Nanobody design against a Klebsiella antirestriction protein

The target was an antirestriction protein from Klebsiella, or possibly one domain of it. Its site was mostly helical, with aromatic and aliphatic side chains lying alongside lysines. The binder was a nanobody (VHH).

Target sequence: MKVKKIPQRQRMSFLPSLFGGYFLTGESFVFGFMDKYAKDYTGGHYEFMKAENGAMYLKPDNGYYLSLPNYFNEVISADFCGIIATSYALNWLIHKAHIKGNDQLFNLLLDRNQKLNDYIGTFKDKDYDLVKFAIN

Starting nanobody: QVQLQESGGGLVQAGGSLRLSCAASGSILSKYNVDWDRQAPGKQRELVATISPRGYTYYADSVKGRFTISRDNAKNTVYLQMNSLKPEDTAVYYCNAYRPGLNLGEDDYWGQGTQVTVSS

Co-folded model of the target and the binder:
Amino acid sequence: MKVKKIPQRQRMSFLPSLFGGYFLTGESFVFGFMDKYAKDYTGGHYEFMKAENGAMYLKPDNGYYLSLPNYFNEVISADFCGIIATSYALNWLIHKAHIKGNDQLFNLLLDRNQKLNDYIGTFKDKDYDLVKFAIN
Amino acid sequence: QVQLQESGGGLVQAGGSLRLSCAASGSILSKYNVDWDRQAPGKQRELVATISPRGYTYYADSVKGRFTISRDNAKNTVYLQMNSLKPEDTAVYYCNAYRPGLNLGEDDYWGQGTQVTVSS
């Protein structure tokens, strides 16, 4: 499945399309996730990525060693770091939309999460298992 | 555990100003993203303003240019300065401090809310 880089000038259409009205919160979650769990991470530039099925994620500048509380401990590519961090951001925001009673946001985020999971489902067996372990 | 307390709400005439405070105890807010949300009767809760640990801010279009979110790390407090208030700003305002984590609800704290009422 092809993945396109979306230009930075489209930030104000890309981020709301991914995270709805809480898009600054969603973006901040991705940055905070990488800051907390990626070894030697010091910030940097993020690309906006969109797959043919409509899956979207933020991609950091590099791959990193991710160390997660669920015992995931691996060196991970830039694309997979972004996919993992975006998956956690979507799940976190889905929970917030639910407890806030915001059905419109909840349904948007569920759709985006499903598209990202469908994209992960196209990965080769080793990559699929790796990413699924990280996000479970 | 972090406990958040909002204050500074009240009744104000249209065009007036209020400053809301979100004070924390039990942990340091400087490491947290802090949002101000509001909820008017019969409406869904909406994001008003946010400030990141690095100081980046964002505002809903409906309040941009009128509201300012700020952080005072020495006082462990986040403020929402609300100027040029309109009746449409009438709502309960909530502060929310959170930090990313794998477990849902972990490092995610809410205040009890403070009422803002803007009369014509």

Numbering ran sequentially along each chain, without an antibody scheme. At the start, CDR3 supplied most of the interface, with help from CDR1, CDR2 and the framework. All structures and changes in binding described here were computed, not measured. A script made each variant by swapping residues in the working design, meaning the best design up to that point.

1. Following Y56→S in CDR2, the nanobody was predicted to bind more tightly than the starting design. The tyrosine had made no lasting contact with the target, whereas the serine rested against target L24. A smaller side chain may have fitted more easily beside that leucine. This variant became the working design.

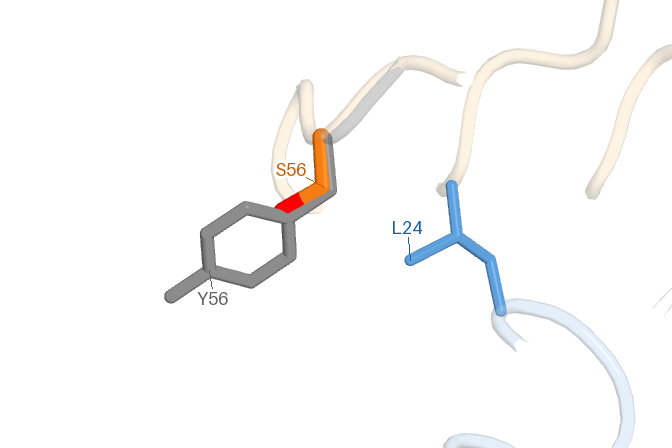
Y56→S beside target L24, with the old binder overlaid on the new pose, the old side chain in gray, the new in orange and target residues in blue. Here and below, any dashes link polar atoms that lie close in one sampled model; the text follows the consensus of the predictions, so the two can differ.

2. With D35→G in CDR1 and N96→H in CDR3, predicted binding fell far short of the working design's. Binder D35 had formed a salt bridge with target K100, and binder N96 a hydrogen bond to target K96. The variant could not be placed reliably on the target, so there were no new contacts to compare and neither swap could be singled out. Both were dropped.

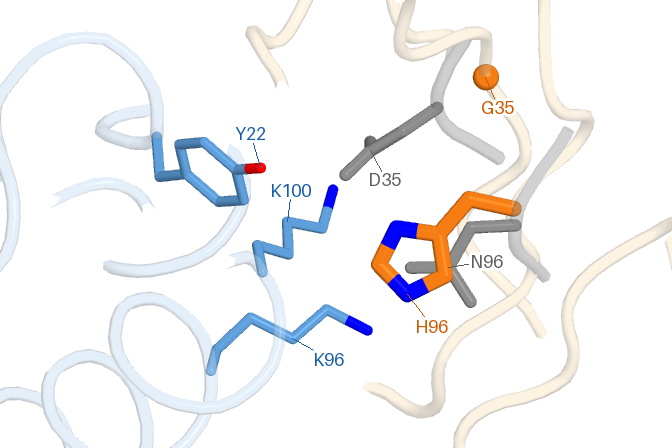
D35→G and N96→H overlaid on the earlier design's pose, with target Y22, K96 and K100.

3. Under N96→Q in CDR3, the computed affinity moved downward. Glutamine, one methylene longer than asparagine, kept the hydrogen bond to target K96 and added one to target K100, so the contacts did not explain the decline. Holding the longer side chain in place may have cost more than the extra bond returned. The binder kept N96.

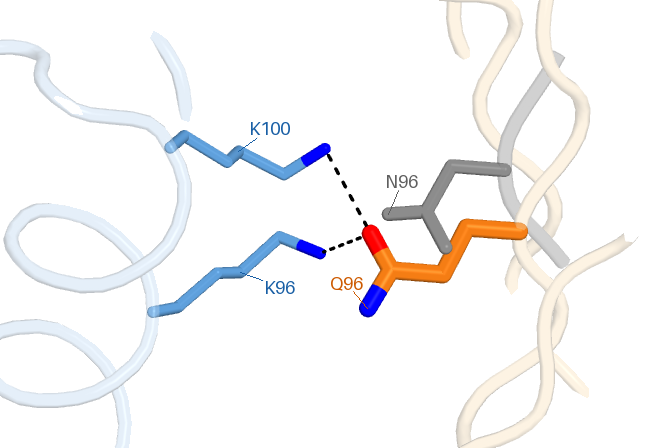
N96→Q with target K96 and K100.

4. The predicted affinity of the L104→V variant, set against the working design, came out about even. Leucine and valine at this CDR3 position both lay against target W92 and H95, which suggested that the shorter hydrophobic side chain covered the rings adequately. The swap was not adopted.

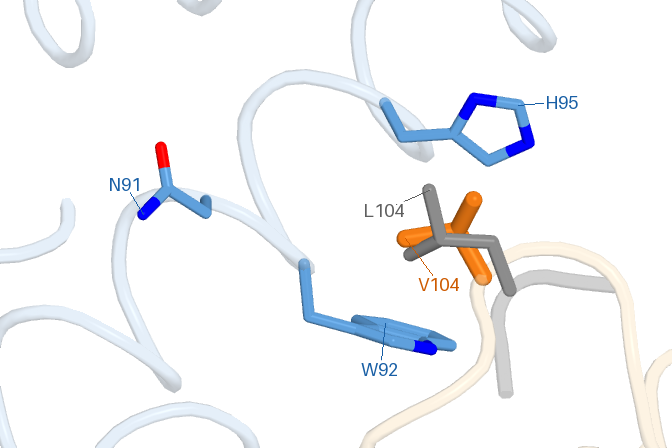
L104→V with target N91, W92 and H95.

5. After N33→F in CDR1 and Y58→W in CDR2, modelled binding was far better than that of the working design. Binder N33 had only grazed target S28, but the phenylalanine lay across target L24, T25 and S28. The tryptophan kept the tyrosine's contacts with target G21 and F23 and gave up the one with L24. In CDR3, P100 also gained a contact with target T25, and L102 with target F29. The phenylalanine ring plausibly filled an underused space against the helix, although the credit could not be divided between the swaps. Both were carried forward.

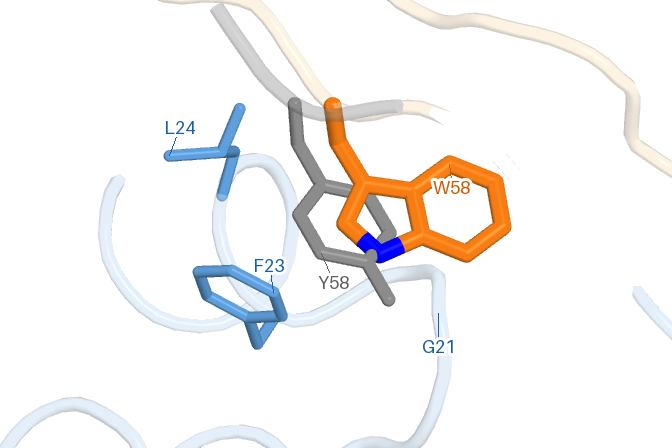
Y58→W with target G21, F23 and L24.

6. When the binder underwent T57→V in CDR2, its complex was expected to form about as readily as before. Both side chains only brushed target L24, so exchanging a hydroxyl for a methyl probably mattered little at this fringe of the interface. A new contact between binder N96 and target K100 brought no evident benefit, and the binder kept T57.

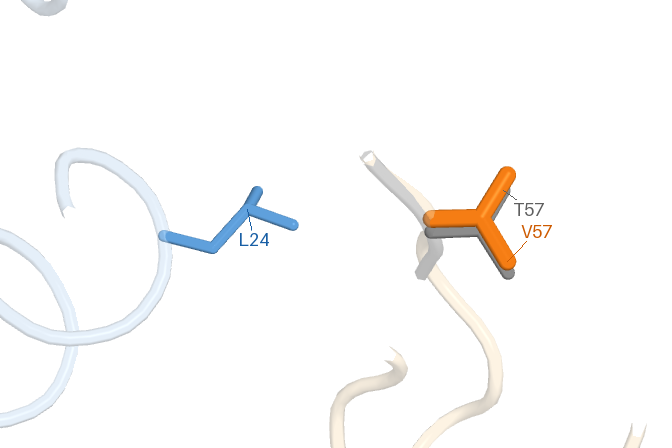
T57→V beside target L24.

7. Following Y98→F in CDR3, the nanobody was predicted to bind less tightly than the working design. The ring still sat against target T25, W92 and K96, but the hydrogen bond to T25 disappeared with the hydroxyl. That bond seemed the likely loss, and an added contact between binder N96 and target K100 did not make up for it. The tyrosine stayed.

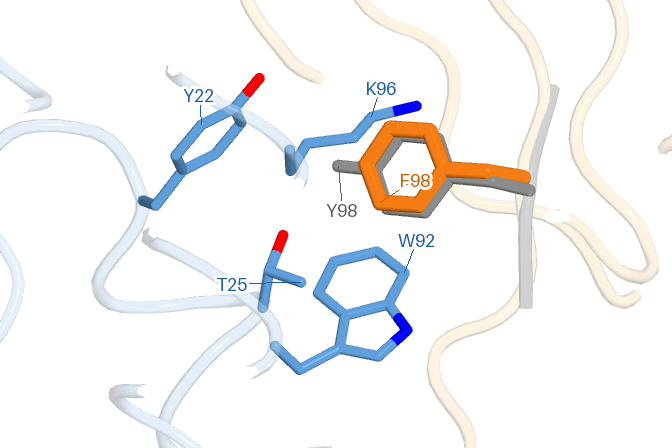
Y98→F among target Y22, T25, W92 and K96.

8. The variant with Y98→M and L102→F, both in CDR3, greatly underperformed the working design in computed binding. Binder Y98 had provided ring packing and the hydrogen bond to target T25, while binder L102 had nestled among target F29, F33, Y37, P69 and Y88. No dependable pose emerged. Methionine could not replace the hydroxyl, and phenylalanine may have crowded the aromatic pocket, but these effects were not separated. Neither swap was kept.

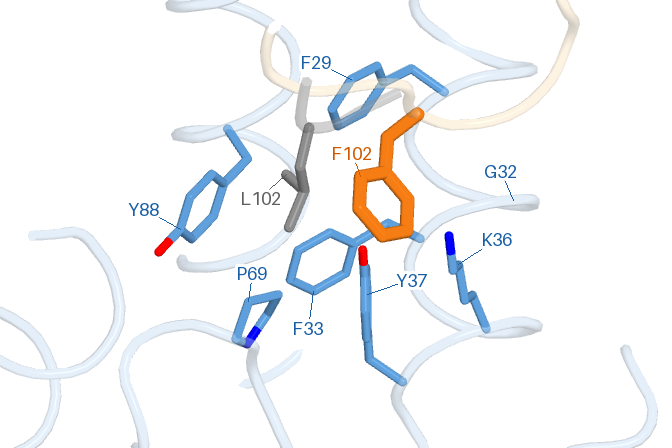
L102→F overlaid on the earlier design's pose, with target F29, G32, F33, K36, Y37, P69 and Y88.

9. Under D35→V in CDR1, the predicted affinity moved upward. The aspartate's salt bridge to target K100 gave way to a glancing contact, while binder N96 gained a hydrogen bond to that lysine and binder Y98 met target Y22. Stripping water from a carboxylate is costly, so the salt bridge may have been worth little where a neutral partner could serve the lysine. V35 entered the working design.

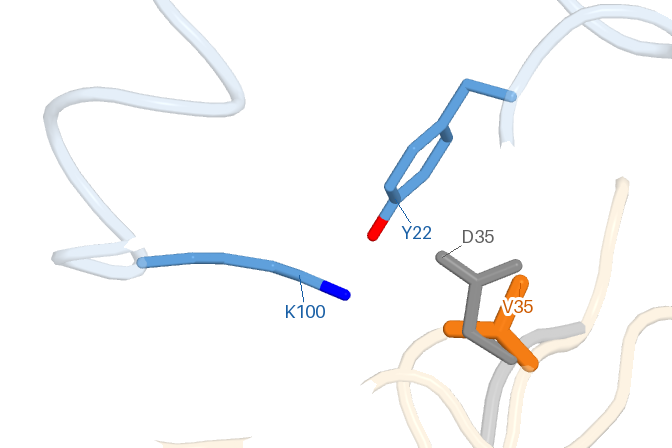
D35→V with target Y22 and K100.

10. The modelled affinity of the G101→M variant came out behind that of the working design. The backbone hydrogen bond from this CDR3 position to target W92 survived, leaving no explanation in the contacts. The loop may have preferred a shape that glycine adopts more easily, or had little room for a side chain. The glycine was retained.

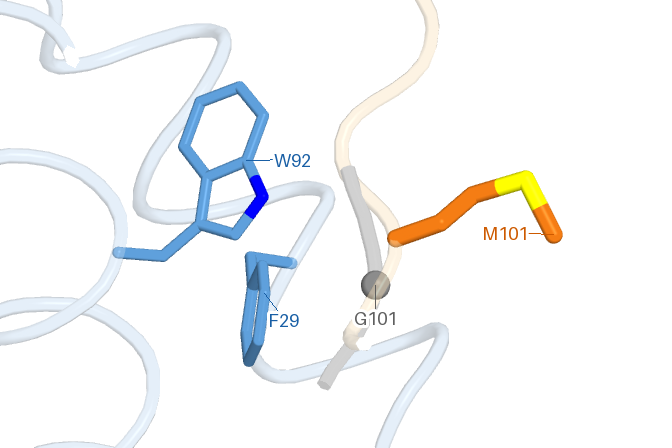
G101→M with target F29 and W92.

11. After D108→G in CDR3, predicted binding was far worse than that of the working design. The aspartate had formed a salt bridge with target K96, and the variant had no trustworthy placement on the target. Losing the charge pair was one likely cause, though glycine could also have loosened the loop. The binder kept D108.

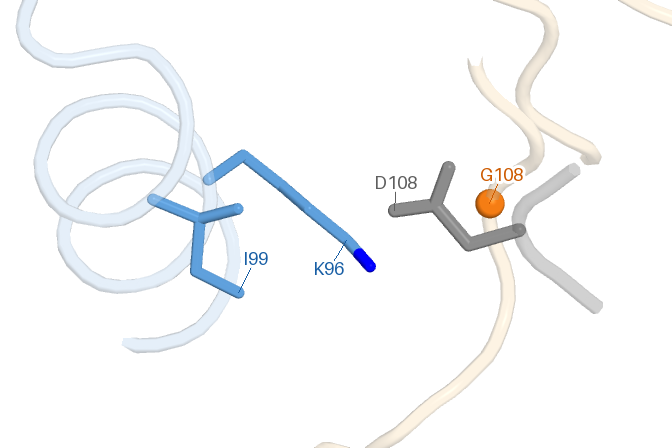
D108→G with target K96 and I99.

12. When the binder underwent F33→I in CDR1 and L102→G in CDR3, its complex was expected to form far less readily. Isoleucine reached target T25 and S28 but no longer L24. Glycine gave up the leucine's packing in the aromatic pocket and merely skimmed target F29, K36 and W92. Nearby, binder Y98 lost target Y22, binder P100 traded target T25 and W92 for S28, and binder W58 picked up target L24. The emptied pocket was a plausible cause, though neither swap was tested alone. Both were discarded.

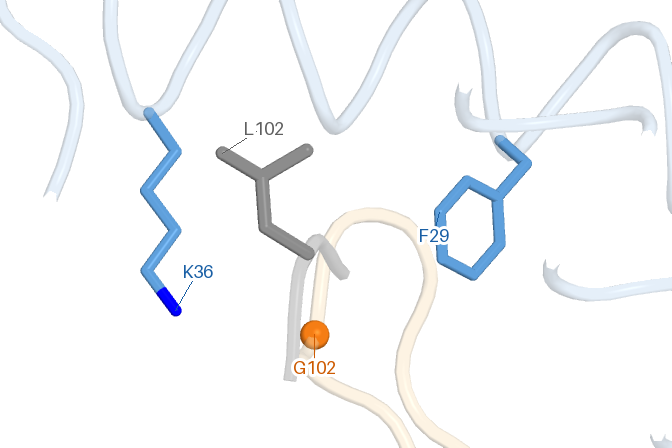
L102→G with target F29 and K36, the old binder overlaid on the new pose.

13. Following F33→L and L102→P, the nanobody was predicted to bind far less tightly than the working design. The swaps replaced the ring lying on target L24, T25 and S28 and the leucine in the pocket, and the resulting pose was too uncertain to read. Proline may have bent CDR3 while filling less of the pocket, and leucine may have covered the helix less well than a flat ring. Neither was carried forward.

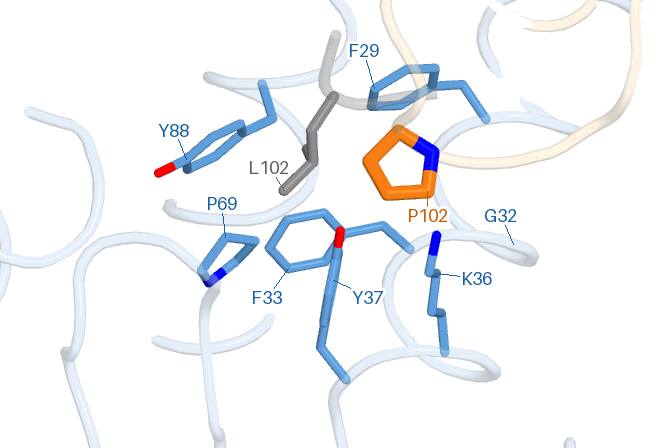
L102→P with target F29, G32, F33, K36, Y37, P69 and Y88.

14. The variant with K31→I in CDR1 and G101→M in CDR3 underperformed the working design in modelled binding. Binder position 31 had no consistent target contact before or after. This time M101 lacked the backbone hydrogen bond to target W92 and only just reached target F29, while binder L102 lost target P69. Methionine alone had been unfavorable in variant 10, so it probably contributed here. Both swaps were set aside.

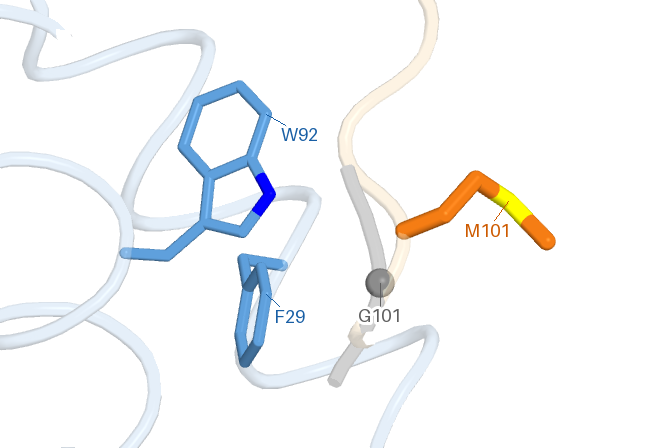
G101→M beside target F29 and W92.

15. Under F33→N in CDR1 and D108→E in CDR3, the computed affinity moved sharply downward. Binder F33 had covered target L24, T25 and S28, and binder D108 had paired with target K96, but the variant yielded no credible pose. Asparagine presumably surrendered much of that packing, and glutamate, despite keeping the charge, may have been too long for the same salt bridge. Their shares were unknown, and neither was kept.

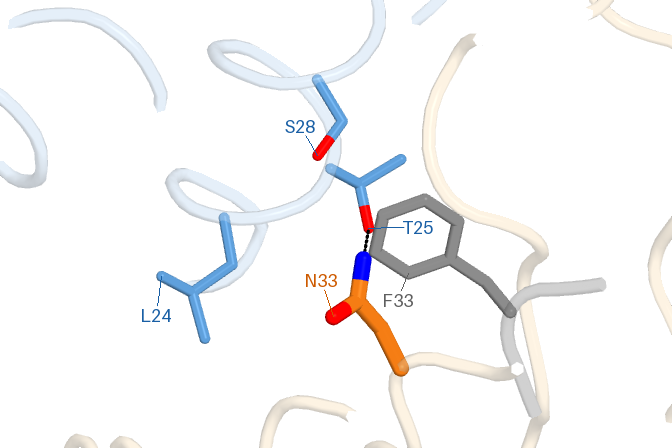
F33→N with target L24, T25 and S28.

16. The predicted affinity of the L104→R variant came out roughly level with that of the working design. Arginine kept the leucine's contact with target H95 and lost the one with W92. Together with the valine result, this suggested a tolerant CDR3 position, perhaps exposed enough for a charge to remain in water. The leucine stayed.

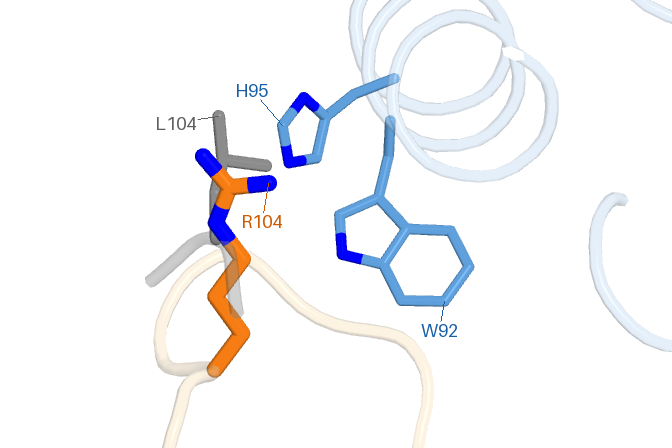
L104→R with target W92 and H95, the old binder overlaid on the new pose.

The best design overall was variant 9, which carried N33→F, D35→V, Y56→S and Y58→W. It was predicted to bind far better than the starting nanobody, and its interface was modelled with confidence.

Final nanobody: QVQLQESGGGLVQAGGSLRLSCAASGSILSKYFVVWDRQAPGKQRELVATISPRGSTWYADSVKGRFTISRDNAKNTVYLQMNSLKPEDTAVYYCNAYRPGLNLGEDDYWGQGTQVTVSS

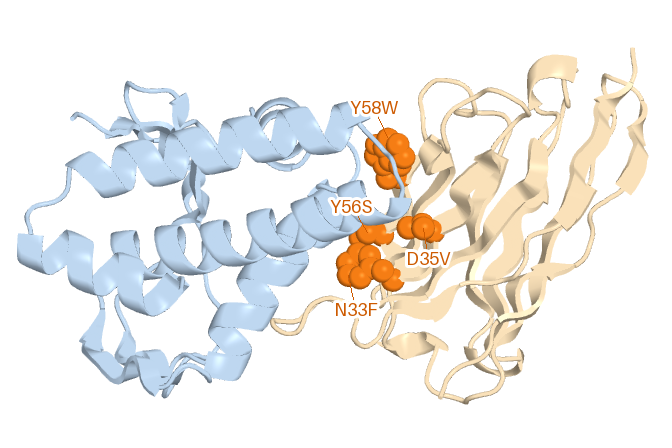
The whole final complex, with the target in pale blue, the binder in pale orange and side chains that differed from the start as orange spheres.

The predictions favored a CDR3 with leucine at 102 in the pocket of target F29, F33, Y37, P69 and Y88, preceded by glycine at 101, whose backbone bonded to target W92. They also favored specific polar partners on that loop: tyrosine at 98 for target T25, aspartate at 108 for target K96, and the short amide of asparagine at 96 for target K96 and K100.

Elsewhere on the binder, the preferred residues were the aromatic pair F33 and W58, introduced together over the target stretch from G21 to S28, a small serine at 56, and a neutral valine at 35. Framework D37 and W110 met target K100, L47 met target G21 and Y22, and Q44 met target D103, but none was varied. Binder positions 57 and 104 tolerated the swaps tried.

The changes to avoid, according to the predictions, were removing the binder's Y98 hydroxyl, lengthening N96, putting methionine at 101 and reducing D108 to glycine. Every replacement of binder F33 or L102 also fared far worse, although each came with a second swap.